# Pairing a minibinder with the sheet edge of a Verrucomicrobiales repressor

A tyrosine on an exposed β-strand marked the binding site of the target, a transcriptional repressor from Verrucomicrobiales.

Target sequence: MDKEIQDRLDWAIQTCSDRGLRRTKAMRELLKEMITFQRPYTLAELCESEGLRDQCDRATVFRLLGRLVDKGVIRKLGFQERAAYYIFSYPGEHNDYLVCTDCGKIETLSLKCPVETLEKEVMASSGFSGIYHELEFFGQCPACL

Starting binder, 63 residues: GIGVEAYPDGSLRDRFIVDAFDADTGRIFMRLRVRLAKEVDDESFRSLMELFAEKLLRFLEAQ

Computed backbone of the complex, before any changes:
């Protein structure tokens, strides 16, 4: 396993323990999948991942995601009644996302964040540190045009 | 015009959302999900939300 991926996984598992979540194999495998491939996942996609598909039923994965979201280890994204997407975000890093208002598909945007200076201005004005963000743009995907 | 609104993202005081929307239609076009390294008190939380909303609005108006 890549050292960077292992370091992120170790951080995530320790963060879960610090926030009162029990360590389980399912939790480790779910986080490993999300950290390794660094993309938004639906519940269905996580249930079919190699580490989970023979280990946990859908209800178990759903409850785990809920706990991880509640404790802030992962984020839940979605638009209206569409399927939810789940992401892992490491402190100090952020990704921008495109959200289709028609079909609800969520994709990672690999462009430079247009509001990067905003965080710096807020930290300078407020004296706070340790501020980070995720940005979502809402529009129509090419398939829905 | 552009409208901007900040509000808590759940019950914890370490995360909030700042939405930008078309003031005429109400349609959201941008959402900023902000996280802090640790929870802050209610006054600080409210102040940060207001500051982010103000800065985002000014940034968008300059575009």
């Amino acid at each position: 396993m890549d050292k960077e991926i292992q370091d992120r996984l170790d951080w995530a598992i320790q963060t879960c323990s610090d926030r009162g979540l029990r360590r389980t194999k399912a939790m480790r495998e779910l986080l490993k999948e999300m950290i390794t491939f660094q993309r938004p996942y639906t519940l269905a996609e996580l249930c079919e991942s190699e580490g989970l598909r023979d280990q946990c039923d859908r209800a178990t994965v759903f409850r785990l995601l809920g706990r991880l979201v509640d404790k802030g280890v992962i984020r839940k994204l979605g638009f209206q009644e569409r399927a939810a997407y789940y992401i892992f975000s490491y402190p100090g890093e952020h990704n921008d996302y495109l959200v289709c208002t028609d079909c609800g598909k969520i994709e990672t945007l690999s462009l430079k964040c247009p509001v990067e200076t905003l965080e710096k201005e807020v930290m300078a004005s407020s004296g706070f540190s340790g501020i980070y963000h995720e940005l979502e743009f809402f529009g129509q995907c090419p398939a829905c045009l | 015009g552009i409208g901007v609104e900040a509000y808590p993202d759940g019950s914890l005081r370490d995360r909030f959302i700042v939405d930008a929307f078309d003031a005429d239609t109400g349609r959201i076009f941008m959402r900023l999900r902000v996280r802090l390294a640790k929870e802050v008190d209610d006054e600080s939380f409210r102040s940060l939300m207001e500051l982010f909303a103000e800065k985002l609005l000014r940034f968008l108006e300059a575009q």

In the starting model, the binder's third strand and the following loop formed backbone hydrogen bonds with that tyrosine, Tyr132, and with target Gly130, Glu134, Glu136 and Phe138. The binder's helix covered a neighbouring hydrophobic surface running from target Pro114 to Phe128. All structures and outcomes here were computed, and none was tested by experiment. Every change was made in the binder.

## Design 1: M30H+R33M

M30H+R33M gave a large predicted loss against the starting design. Binder Met30 had rested on target Leu135 and Phe137, while binder Arg33 had formed a salt bridge with target Glu136. The changed binder could not be placed reliably. Either a polar ring on the hydrophobic patch or the missing charge could have contributed.

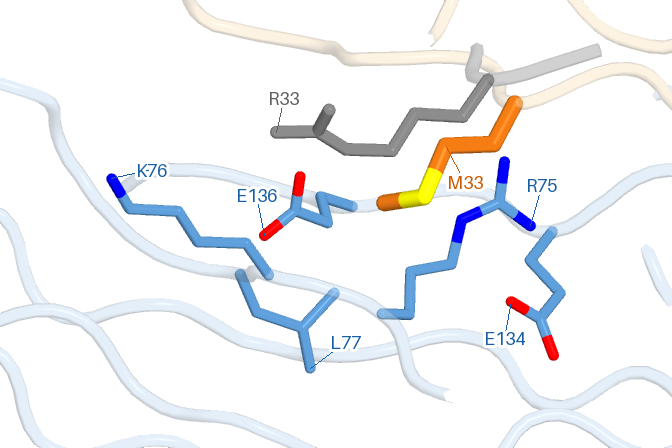
R33M, with the old side chain in gray, the new one in orange, and target residues including Arg75, Leu77 and Glu136 in blue. Dashes in these pictures mark polar contacts in a single prediction; some don't hold up in repeat predictions, and the text doesn't count them.

## Design 2: F29R+R31Y

With F29R+R31Y, the design ranked far lower than the start. Binder Phe29 and Arg31 had paired through their backbones with target Phe138 and Glu136, respectively, and Arg31 had also lain against both. No dependable complex emerged. Removing a positive charge beside the glutamate was one possible cause.

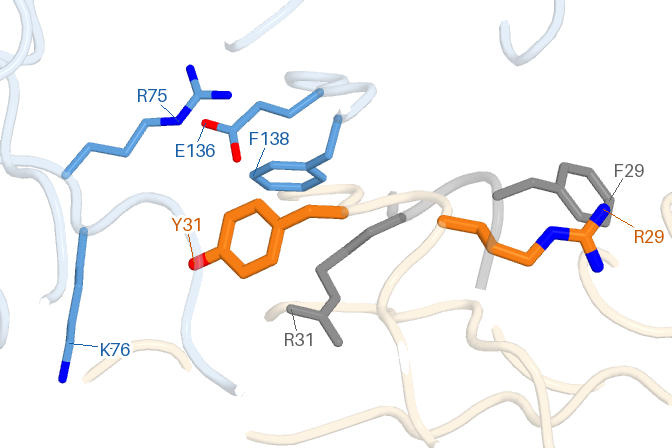
F29R+R31Y near target Arg75, Lys76, Glu136 and Phe138.

## Design 3: R15A+R31Y

R15A+R31Y was expected to reduce affinity. Binder Arg15, on the second strand, had only grazed target Val69, Asp70 and Gly72. The binding geometry was again uncertain, which cast suspicion on the shared R31Y change without isolating it.

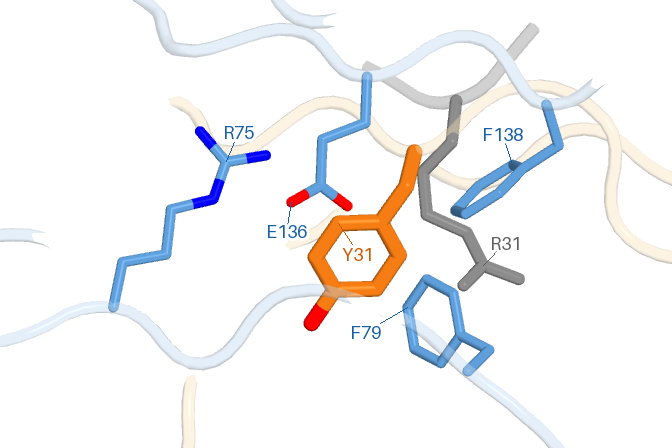
R31Y beside target Arg75, Phe79, Glu136 and Phe138.

## Design 4: R35W

R35W left the ranking about level, and the starting design was retained. On the third strand, binder Arg35 had sat against the like-charged target Arg75. Tryptophan kept that contact without the charge and added packing on target Tyr132, His133 and Glu134. The contacts did not explain why this brought no advantage.

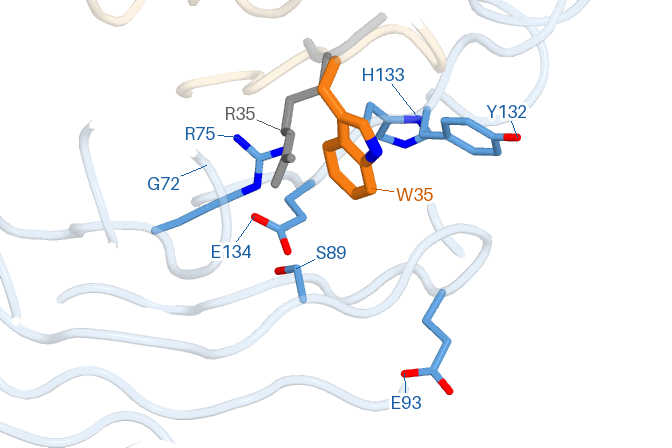
R35W among target Arg75, Tyr132, His133 and Glu134.

## Design 5: R33H

R33H produced a predicted gain and was carried forward. Binder Arg33 had bridged to target Glu136, but close to the positive charge of target Arg75. Histidine hydrogen-bonded to Glu136, packed against Arg75 and preserved the strand pairing. A mostly neutral, polar ring may have suited this spot between opposite charges. Elsewhere, binder Asp14 gained a salt bridge with target Arg19, and binder Arg15 bonded to the backbone of target Val69 and Asp70.

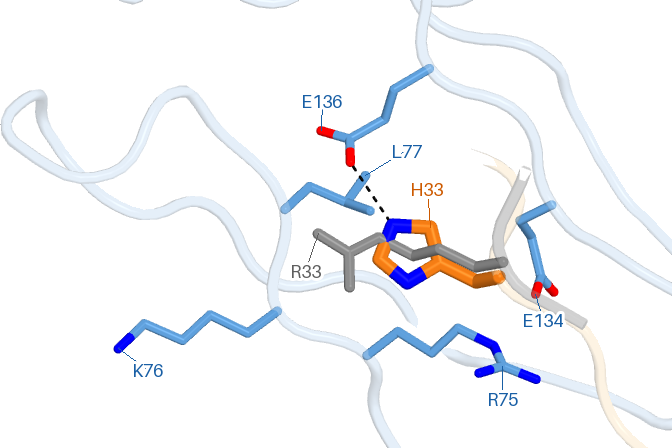
R33H with target Arg75, Leu77, Glu134 and Glu136.

## Design 6: R15D+M30D

The modelled interaction got weaker when R15D+M30D was added to the best design so far. Binder Asp15 formed a salt bridge with target Arg75 in place of the arginine's bonds to the target backbone. Binder Asp30 still met target Phe137 but no longer reached Leu135. The cost of a carboxylate on that hydrophobic patch may have outweighed the new bridge.

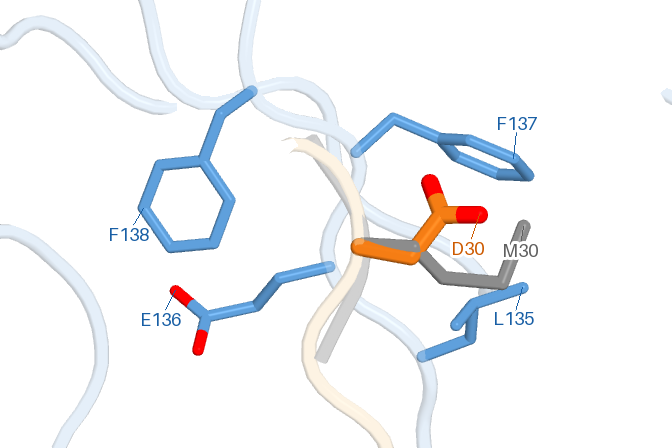
M30D opposite target Leu135, Glu136, Phe137 and Phe138.

## Design 7: L56I+F59I

L56I+F59I ranked lower. In the binder's helix, Ile56 touched target Leu118 as leucine had. Binder Phe59 had covered target Pro114 and Val115, whereas Ile59 merely brushed Leu118. Shorter reach was a plausible cause, as was placing two β-branched residues in a helix.

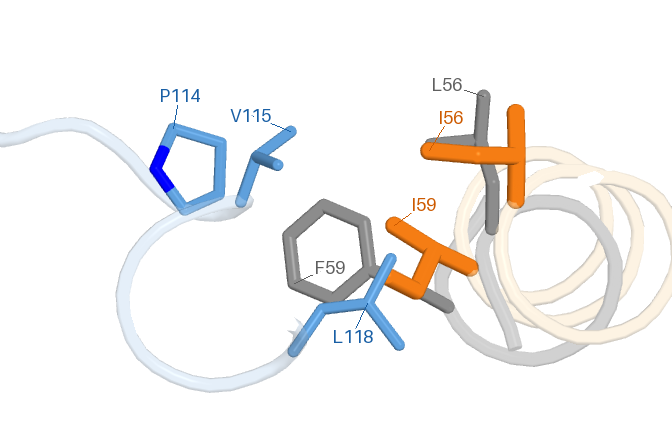
L56I+F59I facing target Pro114, Val115 and Leu118.

## Design 8: H33R+L48Q

A large predicted loss followed H33R+L48Q. The first change undid design 5, and the second put a polar amide where binder Leu48 had met target Phe128. The model found no convincing placement. Since only Gln48 distinguished this sequence from the start, the helix probably needed a nonpolar side chain there.

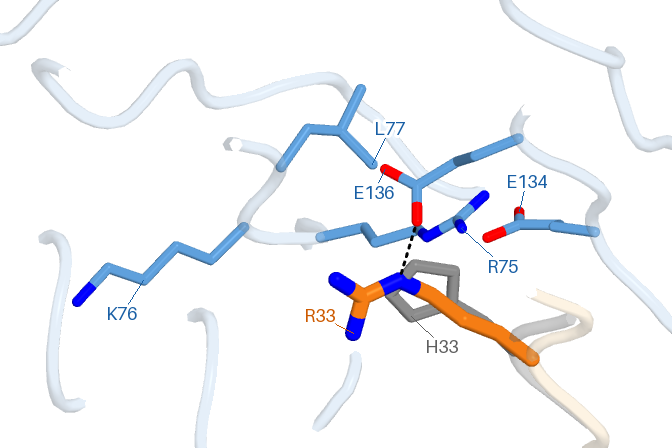
H33R near target Arg75, Leu77, Glu134 and Glu136.

## Design 9: R31E+A37S

R31E+A37S was expected to reduce affinity greatly. Binder Glu31 held the strand pairing but brought a negative charge next to target Glu136, suggesting repulsion. In the binder's loop, Ser37 kept alanine's contacts with target Gly130. The salt bridge from binder Asp14 to target Arg19 also disappeared, as did contact between binder His33 and target Leu77.

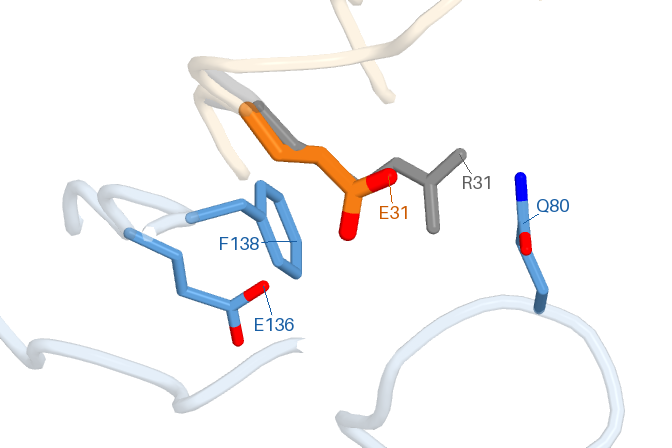
R31E beside target Gln80, Glu136 and Phe138.

## Design 10: R35W+K55D

R35W+K55D made the modelled interaction stronger, and both changes joined R33H. Binder Arg35 had been near two positive target residues, Arg19 and Arg75. Tryptophan removed that crowding of charge and spread over target Arg75, Ser89, Tyr90, Pro91 and Tyr132. On the helix, binder Asp55 kept contact with target Leu118, although it lay near the like-charged Glu121.

The broader packing was an appealing explanation, but R35W alone had made no difference in design 4. Its value may have depended on His33 or Asp55, or Asp55 may have helped independently.

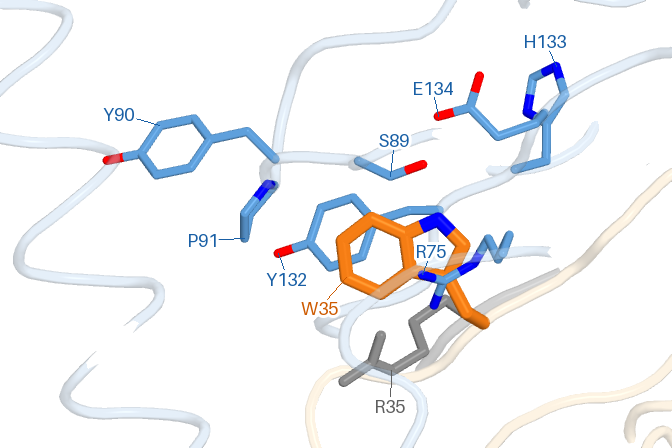
R35W with target Arg75, Ser89, Tyr90, Pro91 and Tyr132.

## Design 11: I28V

I28V ranked about the same as the best design so far and was not kept. Both side chains at this binder loop position leaned on target Phe138, so isoleucine's extra carbon appeared to matter little.

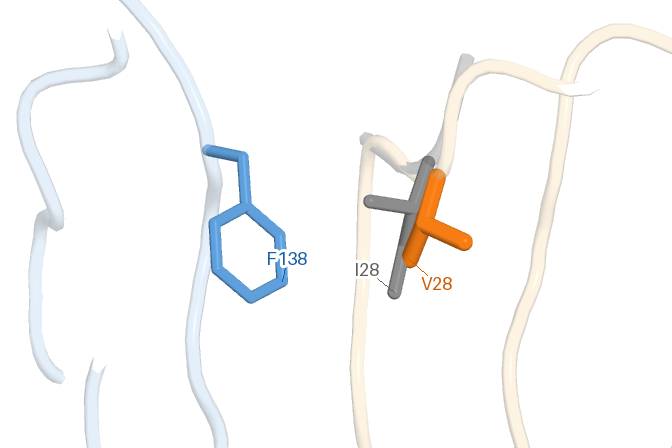
I28V next to target Phe138.

## Design 12: R31K+V40P

R31K+V40P brought a predicted loss. Binder Lys31 retained the contacts with target Glu136 and Phe138, and binder Pro40, in a loop, still touched target Phe128, so the local contacts offered no explanation. Farther away, binder Trp35 lost target Tyr90, and binder Arg15 shifted its hydrogen bond from target Asp70 to Gly72, hinting at a change in seating.

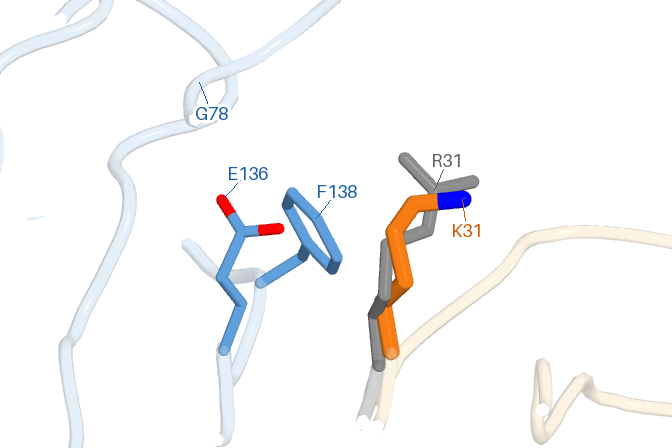
R31K near target Gly78, Glu136 and Phe138.

## Design 13: R31I+W35F

After R31I+W35F, the modelled interaction got much weaker. Binder Ile31 preserved the backbone bond and the contact with target Phe138, without a positive charge. Binder Phe35 met target Arg75, Tyr132 and Glu134 but missed the Ser89 to Pro91 loop. The smaller ring may have been unable to span the site, though either change could have contributed.

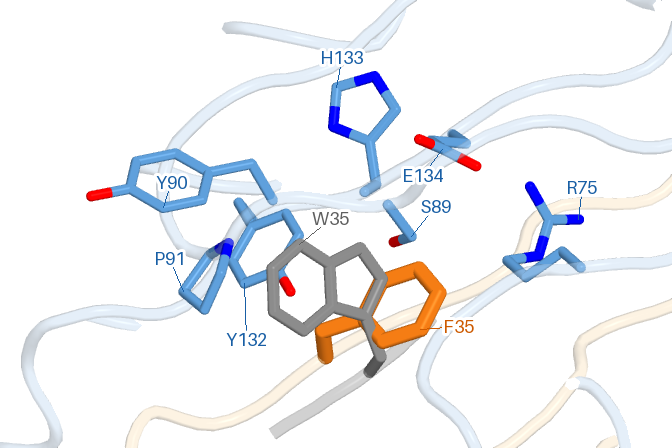
W35F among target Arg75, Ser89, Tyr90, Pro91, Tyr132 and Glu134.

## Design 14: A37G

A37G alone ranked far lower. Binder Ala37 had both packed against target Gly130 and hydrogen-bonded to its backbone, whereas glycine hardly reached it. Binder Trp35 also left the target's Ser89 to Pro91 loop, and new bonds from binder Ser11 to target Asp70 did not compensate. Glycine's flexibility probably loosened the end of the paired strand.

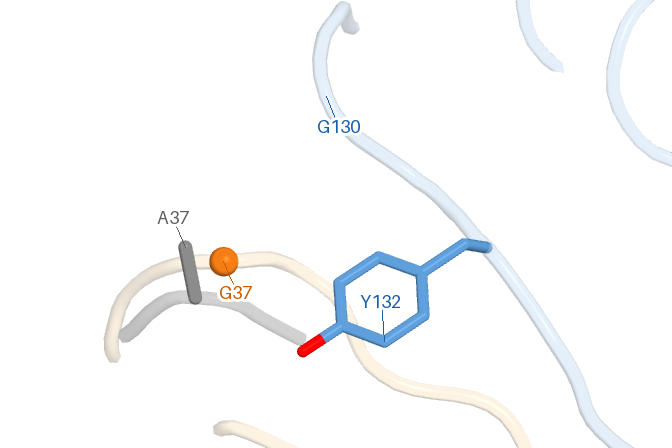
A37G beside target Gly130 and Tyr132.

## Design 15: V34R+L48M

V34R+L48M was expected to reduce affinity sharply. Binder Val34, on the third strand, had only skimmed target Ile131, Tyr132 and His133, while binder Leu48 had rested on target Phe128. With no trustworthy placement afterward, the cause was unclear. A long, charged arginine may not have fitted in valine's space.

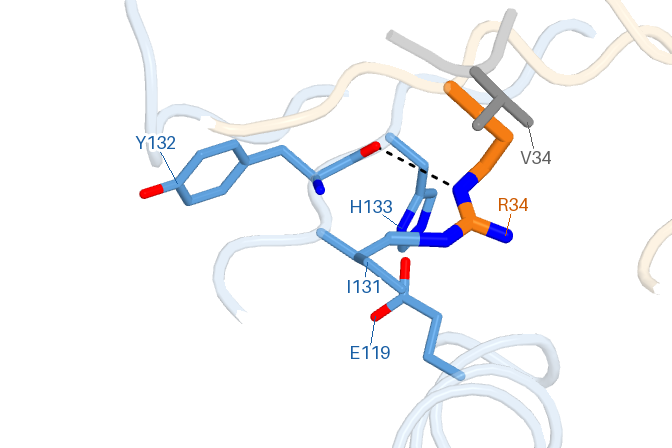
V34R near target Glu119, Ile131, Tyr132 and His133.

## Design 16: D14N+R15Y

D14N+R15Y was expected to enhance affinity, and both changes were kept. Binder Asp14 had by then been only marginally in touch with target Arg19, and Asn14 instead bonded to the backbone of target Lys71. Binder Tyr15 exchanged arginine's contacts with target Asp70 and Gly72 for packing on Arg75, a favorable partner for aromatic rings. Binder Ser11 also gained hydrogen bonds to target Asp70. Together these apparently outweighed lost packing on target Gly130 and Pro114.

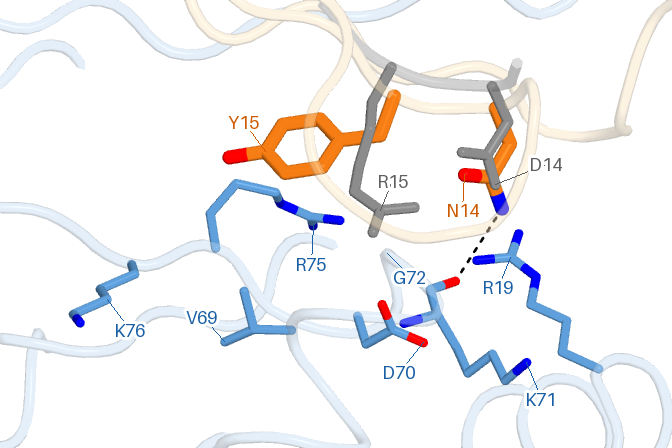
D14N+R15Y with target Arg19, Asp70, Lys71, Gly72 and Arg75.

## Design 17: L32H

L32H resulted in a predicted loss. On the third strand, binder Leu32 had nestled against target His133 and Leu135. Histidine kept Leu135 but traded His133 for Val115, and binder Phe52 lost contact with target Glu119 and Ile131. The polar ring may have disturbed the hydrophobic packing shared by strand and helix.

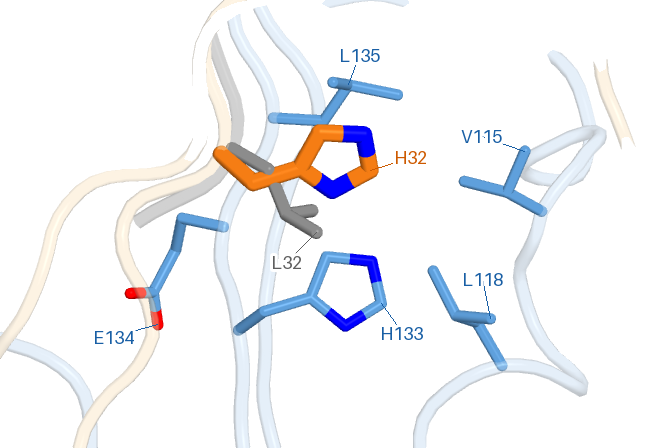
L32H among target Val115, Leu118, His133 and Leu135.

## The final design and what the predictions favored

Design 16 was the best overall. It carried D14N+R15Y+R33H+R35W+K55D, ranked far higher than the start and had a confidently predicted interface.

Final sequence: GIGVEAYPDGSLRNYFIVDAFDADTGRIFMRLHVWLAKEVDDESFRSLMELFAEDLLRFLEAQ

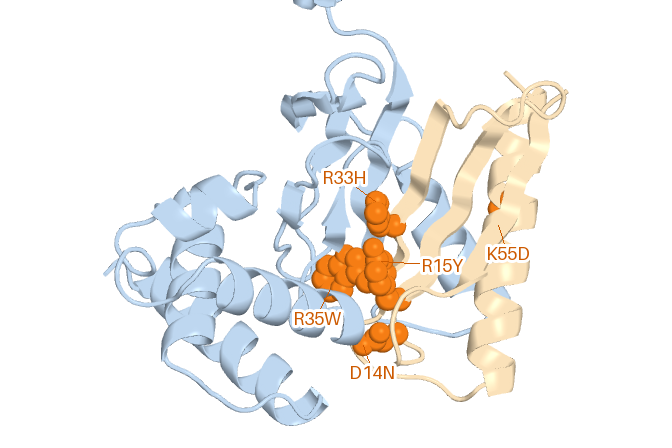
The final complex, with the target in pale blue, the binder in pale orange and the side chains that differ from the start as orange spheres.

The predictions favored backbone pairing from binder positions 29, 31, 33, 35 and 37 to the target edge between Gly130 and Phe138, with alanine preferred over glycine at 37. Beside it, they favored hydrophobic side chains: binder Met30 and Leu32 over target Leu135, and binder Leu48, Phe52, Leu56 and Phe59 across target Phe128, Val122, Leu118 and Val115. Binder position 28 accepted isoleucine or valine.

Around target Arg75, the preferred binder had rings in place of arginines: histidine at 33, tryptophan at 35 and tyrosine at 15. Only the histidine produced a predicted gain on its own. Small polar residues at binder positions 11 and 14 supplied hydrogen bonds to target Asp70 and Lys71. Arginine remained the safest choice at binder position 31, near target Glu136, although every replacement there came with a second change.

The models argued against polar residues at binder positions 30, 32 and 48, a negative charge at 31 and added flexibility at 37. On the evidence of paired changes, they also disfavored arginine at 34 and smaller side chains in place of Trp35 or Phe59.